# A nanobody against a tail fiber protein

A threonine on a short helical stretch, flanked by loops, marked the site on this tail fiber protein where a 122-residue nanobody (VHH) was modelled. All structures and binding changes described here were computed from predicted interfaces, and none was measured.

Target sequence, possibly one domain of the protein: MDKKRLKSALSRDLDNQVYDETEEGIYFPRHGVMASGEYFDRINGGEWQRTPNLITKEGRIDAINTYIGSKAKPVGFYLALFSGAAAPADNWTAANFATVASEIVSLSEGYTLPTRAQFISTNATVDTFIDNMANVARLTIATASQLNVTGTALLTNSARGGTTGVLVSATKYPAARTFQDGDTYDVGYRFALTS

Starting nanobody: QVQLQESGGGLVQAGGSLRLSCAASGTIYRIDSAGWYRQAPGKERELVASINKSGRGNYADSVKGRFTISRDNAKNTVYLQMNSLKPEDTAVYYCAVVDPEDASSGYQNIYWGQGTQVTVSS

Folding the sequences together gives this model.
Amino acid sequence: MDKKRLKSALSRDLDNQVYDETEEGIYFPRHGVMASGEYFDRINGGEWQRTPNLITKEGRIDAINTYIGSKAKPVGFYLALFSGAAAPADNWTAANFATVASEIVSLSEGYTLPTRAQFISTNATVDTFIDNMANVARLTIATASQLNVTGTALLTNSARGGTTGVLVSATKYPAARTFQDGDTYDVGYRFALTS
Amino acid sequence: QVQLQESGGGLVQAGGSLRLSCAASGTIYRIDSAGWYRQAPGKERELVASINKSGRGNYADSVKGRFTISRDNAKNTVYLQMNSLKPEDTAVYYCAVVDPEDASSGYQNIYWGQGTQVTVSS
């Protein structure tokens, strides 16, 4: 992004206190807070790649209901991989995810963990984000030839191919990730509130 | 208001074959992606197979090599060919279909069939 254009746009918006939704997050009017997220991935301990997420409508509703509402927090959060060509949409849900995204559910043409990978995070203290980067999800890839992964999602149900729970967020990478048998794949997710 | 019609279930002996069909109609005028799920008594519903827009199938390990998902876009129908059936395959099988985004609502909805019973006897 051009920093000069961004700075000019932010200055005008701050003066007018007008913001809109973006694909990366949601701006709230007047002194707003932006909720945003970012996925991190790397193959075989290589360089981290960073991809903005879409926080789904289902995920946003769950966040509100569990934070200020009376809904109990999910027991856990889990990272899933998918191979489909479709980009995440606001109307993706835990119920449709495995089908619409072509979730990777095979141990022999996918990853060897029998469940979606647990998202193990540490509570925020000073900075207003939470992530699993201190304990990334590490997956071992299995494939007879070559596996392609197009994106990652965060859900509250651990079952690969499952249809219950909440789809919190998802991302489709700018380019598919390609794997050989035995490759390791580290996946991280960061959720942030910014002003 | 049934939008998915499943058929092809029934009772079969181990080693036998069945072909499930799921025809979409009404609000679902075109299938984006689809899947077959199954639920045995006392178990959670699990993905058996899914198929994307390009026709590529994705399978659970327990059925790989025995089951084949396919689609006929002209008939708006998804199929599950089940070969070499085992008693462990006994379940209610559900078709799931994702439509293209509905222009009026902006949603990409998933629709479920009513389920069809498959019983594999030894």

Numbering ran sequentially along each chain, without an antibody scheme. The threonine was the target's T99. In the starting model, the nanobody's S33 hydrogen-bonded to its backbone, Y37 also bonded to it, and I110 rested against it and the target's N96. The nanobody's CDR3 loop reached the target's N91, W92 and V100, while CDR2 and the framework met the stretch from E103 to L107, along with G161 and T163.

Every swap was made in the nanobody, and each mutant was built on and compared with the running best, initially the starting design.

## G35D

Swapping G35 in CDR1 for aspartate weakened predicted binding. The glycine had only grazed the target's T99, and the mutant could not be placed reliably on the target. Aspartate may have brought bulk and charge into a space with little room for either.

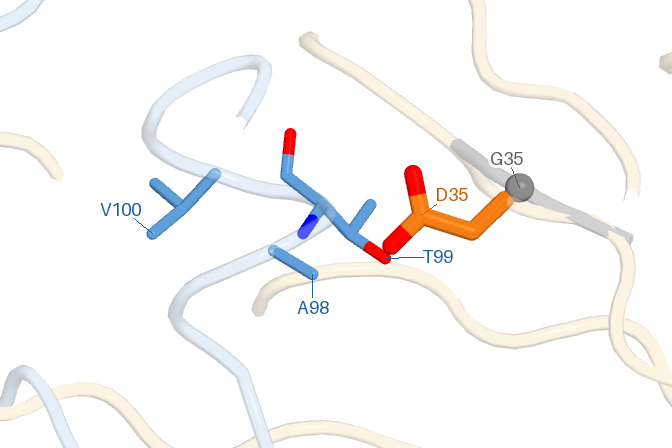
G35D laid onto the earlier pose near the target's A98, T99 and V100, with the old side chain gray, the new one orange and target residues blue. Throughout, dashed lines are the polar contacts of just the one model drawn; the text goes by what most predictions agree on, which may be fewer bonds.

## N109H

Predicted binding was also weaker with N109H in CDR3. The asparagine had made only glancing contact with the target's N91, and the histidine mutant had no dependable bound model. So marginal a contact did not explain the loss.

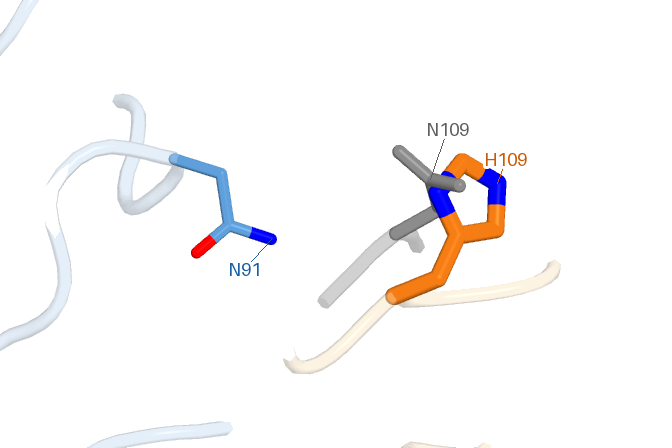
N109H beside the target's N91.

## S33Y, S50R and A96R

Together, S33Y, S50R and A96R gave weaker predicted binding. S33 in CDR1 had bonded to the backbone of the target's T99, A96 in CDR3 had brushed that residue, and S50 in CDR2 had no lasting partner. The mutant's placement was uncertain. Replacing three small side chains with large ones may have crowded the binding face, though no single swap could be blamed.

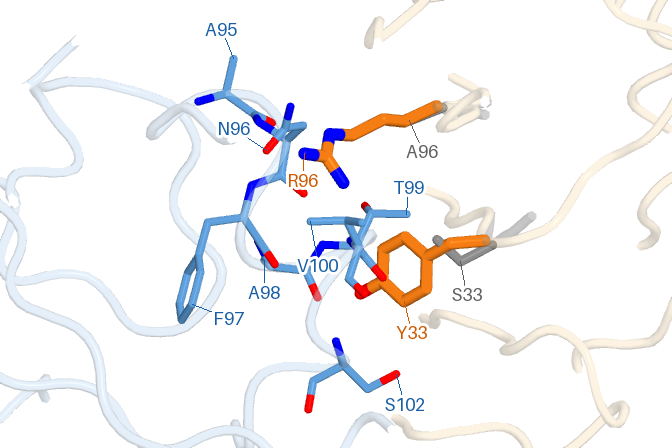
S33Y and A96R laid onto the earlier pose, facing the target's A95 to V100 and S102.

## S33A, N109H and I110L

The mutant combining S33A, N109H and I110L was predicted to bind more weakly. No trustworthy complex emerged. Alanine lacked the hydroxyl with which S33 had reached the target's T99 backbone, and leucine altered the shape of the CDR3 side chain lying against N96 and T99. N109H had already been unfavorable alone, so the other two swaps could not be judged.

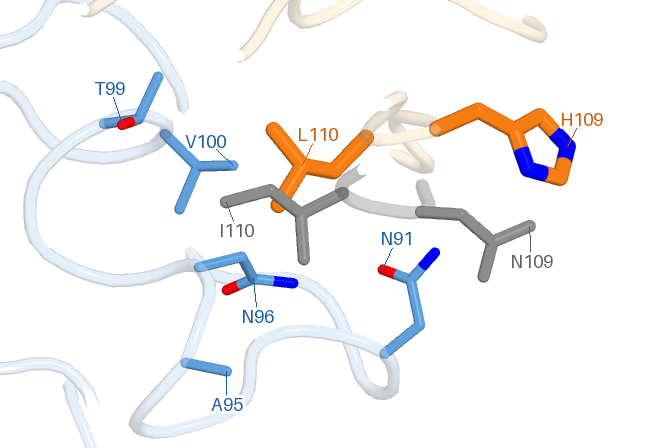
I110L and N109H near the target's N91, A95, N96, T99 and V100.

## Y107I

Y107I, in CDR3, lowered predicted binding strength. The tyrosine had leaned on the target's N91, whereas with isoleucine the nanobody found no convincing position. A branched, wholly nonpolar side chain may have suited that polar neighbor poorly, or disturbed the shape of CDR3.

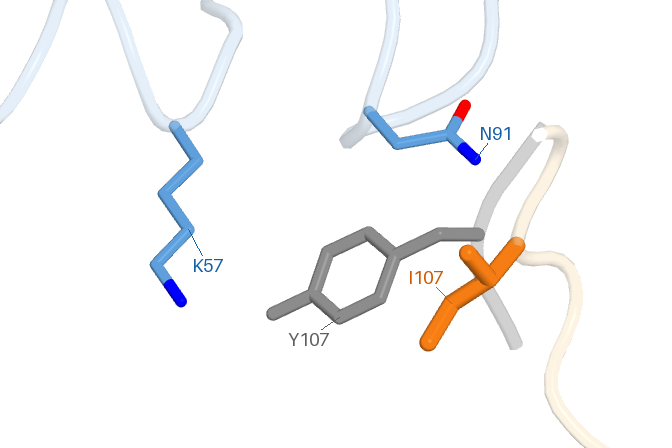
Y107I laid onto the earlier pose, with the target's K57 and N91.

## S33N, Y107D and Q108V

With S33N, Y107D and Q108V, predicted binding became much stronger, and this mutant became the running best. N33 kept the bond to the target's T99 backbone, extended its bonding to the V100 backbone and nestled against T99. An amide, longer than serine's side chain and able to donate and accept hydrogen bonds, plausibly suited this exposed main chain.

D107 maintained contact with the target's N91. V108 gave up glutamine's bond to W92 but preserved the bond from its own backbone to N91. Elsewhere, the nanobody's R45 backbone gained a hydrogen bond to the target's T163, and its D61 formed a salt bridge with R160. The gain belonged to the three swaps as a set.

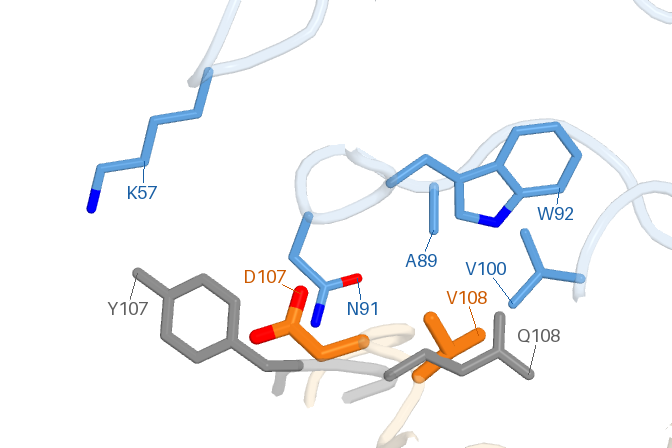
Q108V and Y107D among the target's K57, A89, N91, W92 and V100.

## A34L, Y59L and V108L

A34L, Y59L and V108L made predicted binding much weaker. A34 in CDR1 had skimmed the target's T99, Y59 in CDR2 had lain at the edge of V105 and S106, and V108 had supplied the backbone bond to N91. The mutant's binding mode was unresolved. Leucine could in principle make the same backbone bond, so a change in fit or loop shape seemed a likelier cause.

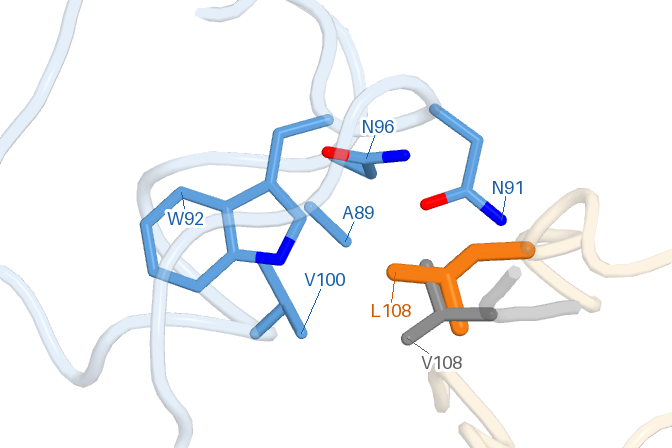
V108L with the target's A89, N91, W92, N96 and V100.

## G35S

G35S left predicted binding essentially unchanged, and the running best kept its glycine. Serine turned a faint contact with the target's T99 into close packing and a hydrogen bond. Meanwhile, the backbone bonds from the nanobody's R45 to the target's T163 and from L47 to G161 disappeared. The local gain was apparently offset in the framework.

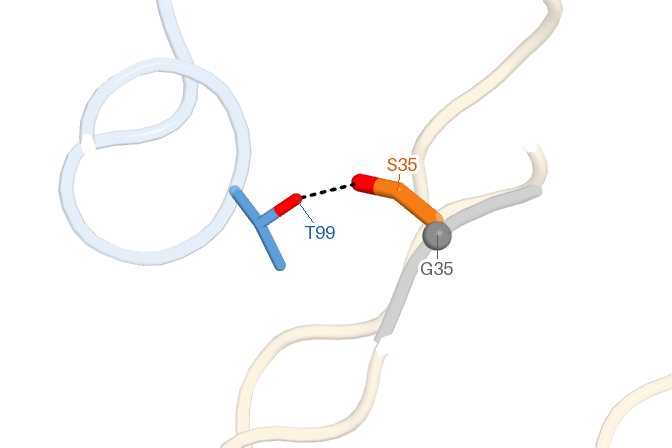
G35S next to the target's T99.

## N33V, Y59W and D107H

Predicted binding fell sharply with N33V, Y59W and D107H. Valine had no polar group to replace N33's bonds to the target's T99 and V100 backbone. Tryptophan enlarged a residue near V105 and S106, and histidine replaced the acid beside N91. Without a reliable model of the complex, the loss of the amide remained only one possible cause.

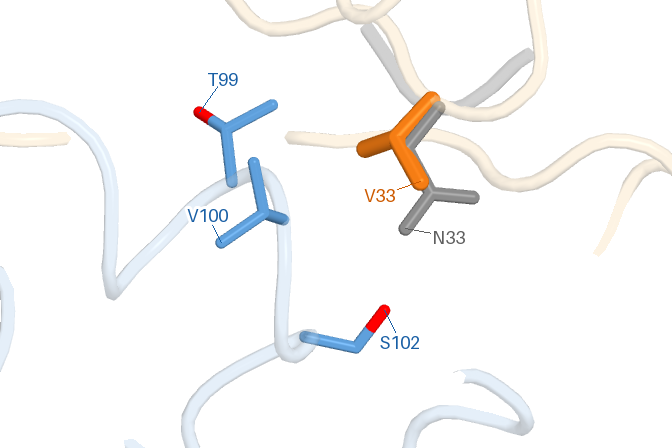
N33V laid onto the earlier pose by the target's T99, V100 and S102.

## A34T, N58K and I110S

A34T, N58K and I110S also produced far weaker predicted binding. A34 had been just within reach of the target's T99, N58 in CDR2 had bonded to the E103 backbone, and I110 had covered N96 and T99. The mutant settled into no credible pose. Serine offered less packing surface and lysine lacked asparagine's compact amide, but the effects could not be separated.

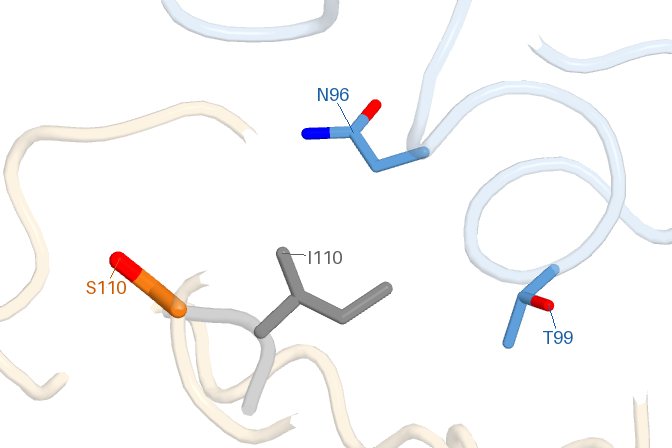
I110S laid onto the earlier pose opposite the target's N96 and T99.

## I110T

The single swap I110T strengthened predicted binding greatly and was carried forward in the running best. Isoleucine had offered only nonpolar contact to the target's N96 and T99. Threonine let go of T99 but stayed against N96 and hydrogen-bonded to it. It probably suited the site because it kept isoleucine's branched shape while giving the target's amide a polar partner.

The framework contacts shifted too. The nanobody's K64 gained a bond to the target's S106 and W112 came to rest on T163, while E44's packing against T164 and R45's backbone bond to T163 were lost.

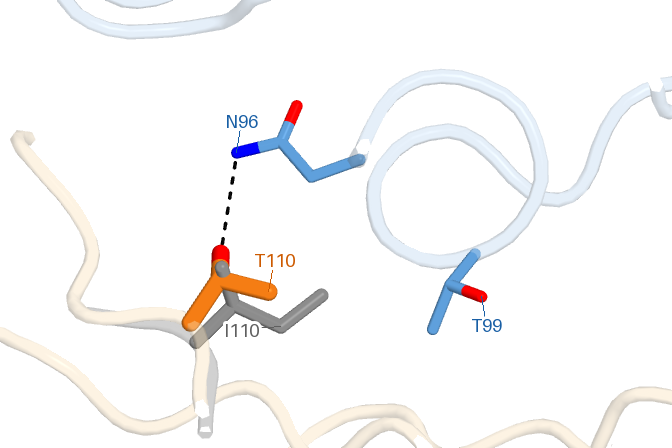
I110T with the target's N96 and T99.

## N58V

N58V made no appreciable difference to predicted binding and was not retained. The asparagine's bond to the target's E103 backbone gave way to light contact with E103 and V105. That bond was evidently dispensable in the model, perhaps because it contributed little more than bonding to water would.

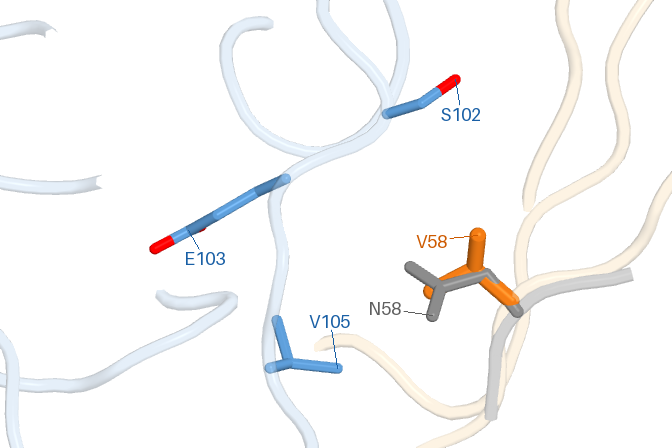
N58V near the target's S102, E103 and V105.

## N33H, D107H and V108I

Much weaker predicted binding followed N33H, D107H and V108I. In the running best, N33 bonded to the target's T99 and V100 backbone, D107 lay against N91, and V108 bonded to N91 through its backbone while touching V100. All three side chains grew, and the mutant could not be positioned with any assurance. Crowding was a plausible cause.

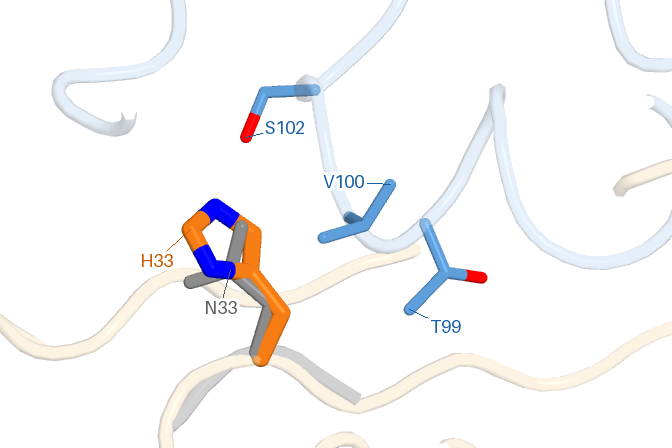
N33H laid onto the earlier pose alongside the target's T99, V100 and S102.

## G35R

Arginine in place of G35 left predicted binding far weaker. Where glycine had just reached the target's T99, the long, charged side chain yielded no reliable complex. Taken with the results for aspartate and serine, this suggested a tight space.

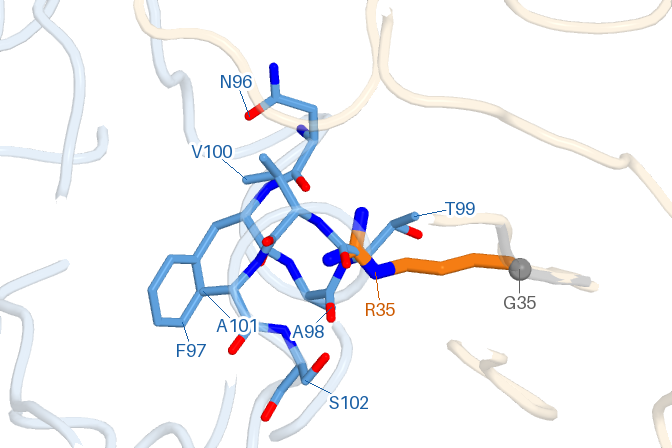
G35R laid onto the earlier pose against the target's N96 to S102.

## A34T, D107W and V108I

The combination of A34T, D107W and V108I was predicted to bind far more weakly. Yet T34 still grazed the target's T99, W107 still met N91, and I108 kept its contacts with N91 and V100 while adding W92. The nanobody's Y37, E44 and L47 gained packing against the target's T99, T164 and A98, respectively.

Against this, K64's bond to the target's S106 and W112's contact with T163, both acquired with I110T, were lost. The added packing seemingly did not compensate, although the contacts did not fully explain so large a drop.

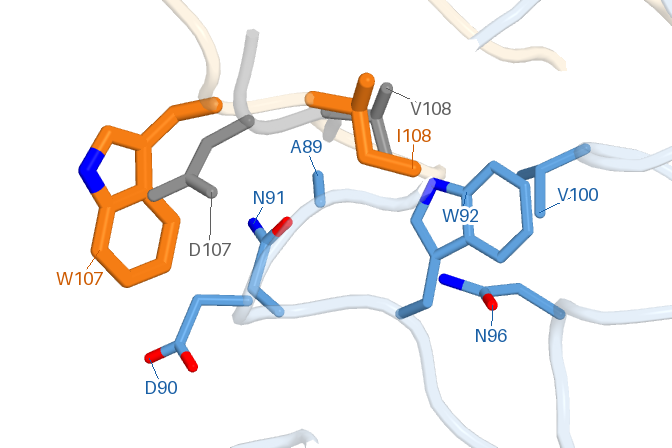
V108I and D107W by the target's A89 to W92, N96 and V100.

## R30S, N52R and K53R

R30S in CDR1, with N52R and K53R in CDR2, weakened predicted binding greatly. None of the original residues had a persistent target contact. Of the replacements, only R52 found one, lying against the target's S83 and bonding to its side chain and backbone.

Again the nanobody's E44 and L47 gained contact with the target's T164 and A98, while K64 lost S106 and W112 lost T163. This recurring exchange suggested that the nanobody had shifted into a less favorable seat.

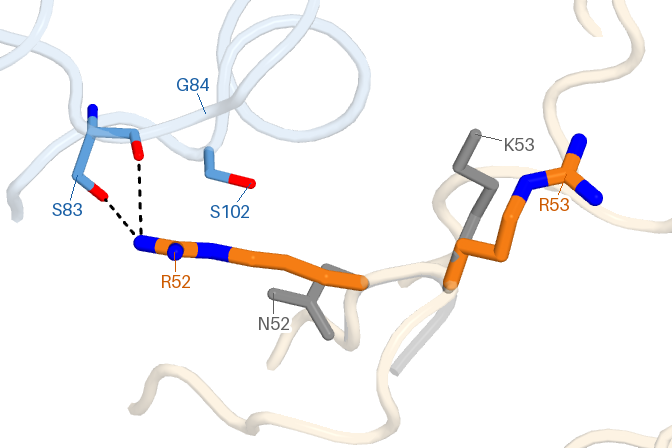
N52R and K53R with the target's S83, G84 and S102.

## G35N

With G35N, predicted binding was much weaker. Glycine's slight contact with the target's T99 was replaced by an uncertain pose. Because asparagine is neutral, size explained the pattern at this position better than charge: only serine had been tolerated.

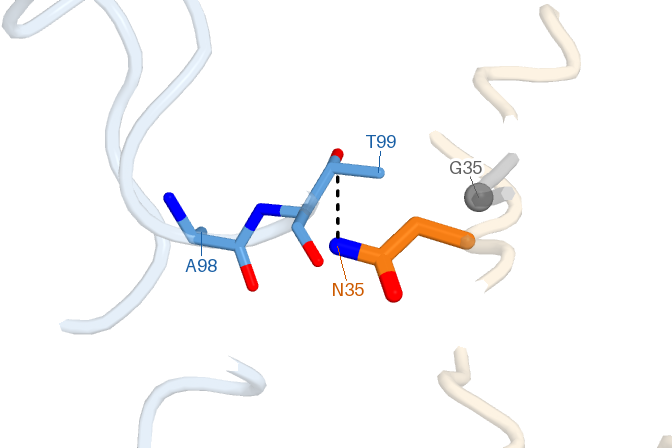
G35N near the target's A98 and T99.

## The best design and what the target wanted

The best design carried S33N, Y107D, Q108V and I110T. Its predicted binding was much stronger than that of the starting nanobody, and its interface was modelled with confidence.

Final nanobody: QVQLQESGGGLVQAGGSLRLSCAASGTIYRIDNAGWYRQAPGKERELVASINKSGRGNYADSVKGRFTISRDNAKNTVYLQMNSLKPEDTAVYYCAVVDPEDASSGDVNTYWGQGTQVTVSS

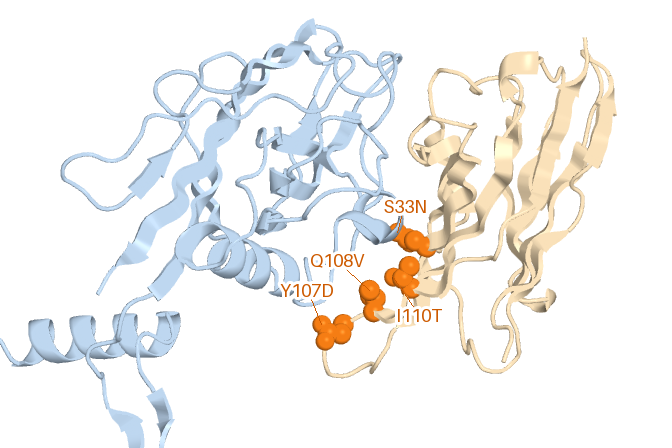
The whole final complex, with the target pale blue, the nanobody pale orange and side chains that differ from the start as orange spheres.

The predictions favored compact polar side chains facing the target's helical stretch. The clearest case was threonine at nanobody position 110, bonding to N96. Asparagine at 33, reading the T99 and V100 backbone, was favored as part of a set with aspartate at 107 and valine at 108, which met N91 and V100. The nanobody's Y37 and V98 completed the contacts with T99 and V100.

The framework carried much of the remaining modelled interface. Its polar E44 bonded to the target's N157 and T164, D61 to S106 and L107, and K64 to S106. L47 supplied a nonpolar surface for V105 and G161, and Y37, R45 and W112 gathered around T163. Position 58 accepted either asparagine or valine.

The predictions argued against anything larger than serine at nanobody position 35, isoleucine at 107 and histidine at 109. Less certainly, since these swaps came in groups, they discouraged rings at 33 and extra bulk at 34 or 108. Above all, they favored keeping the framework seated, as new contacts brought no predicted gain in the mutants that gave up existing framework bonds, except where T110 paired with the target's N96.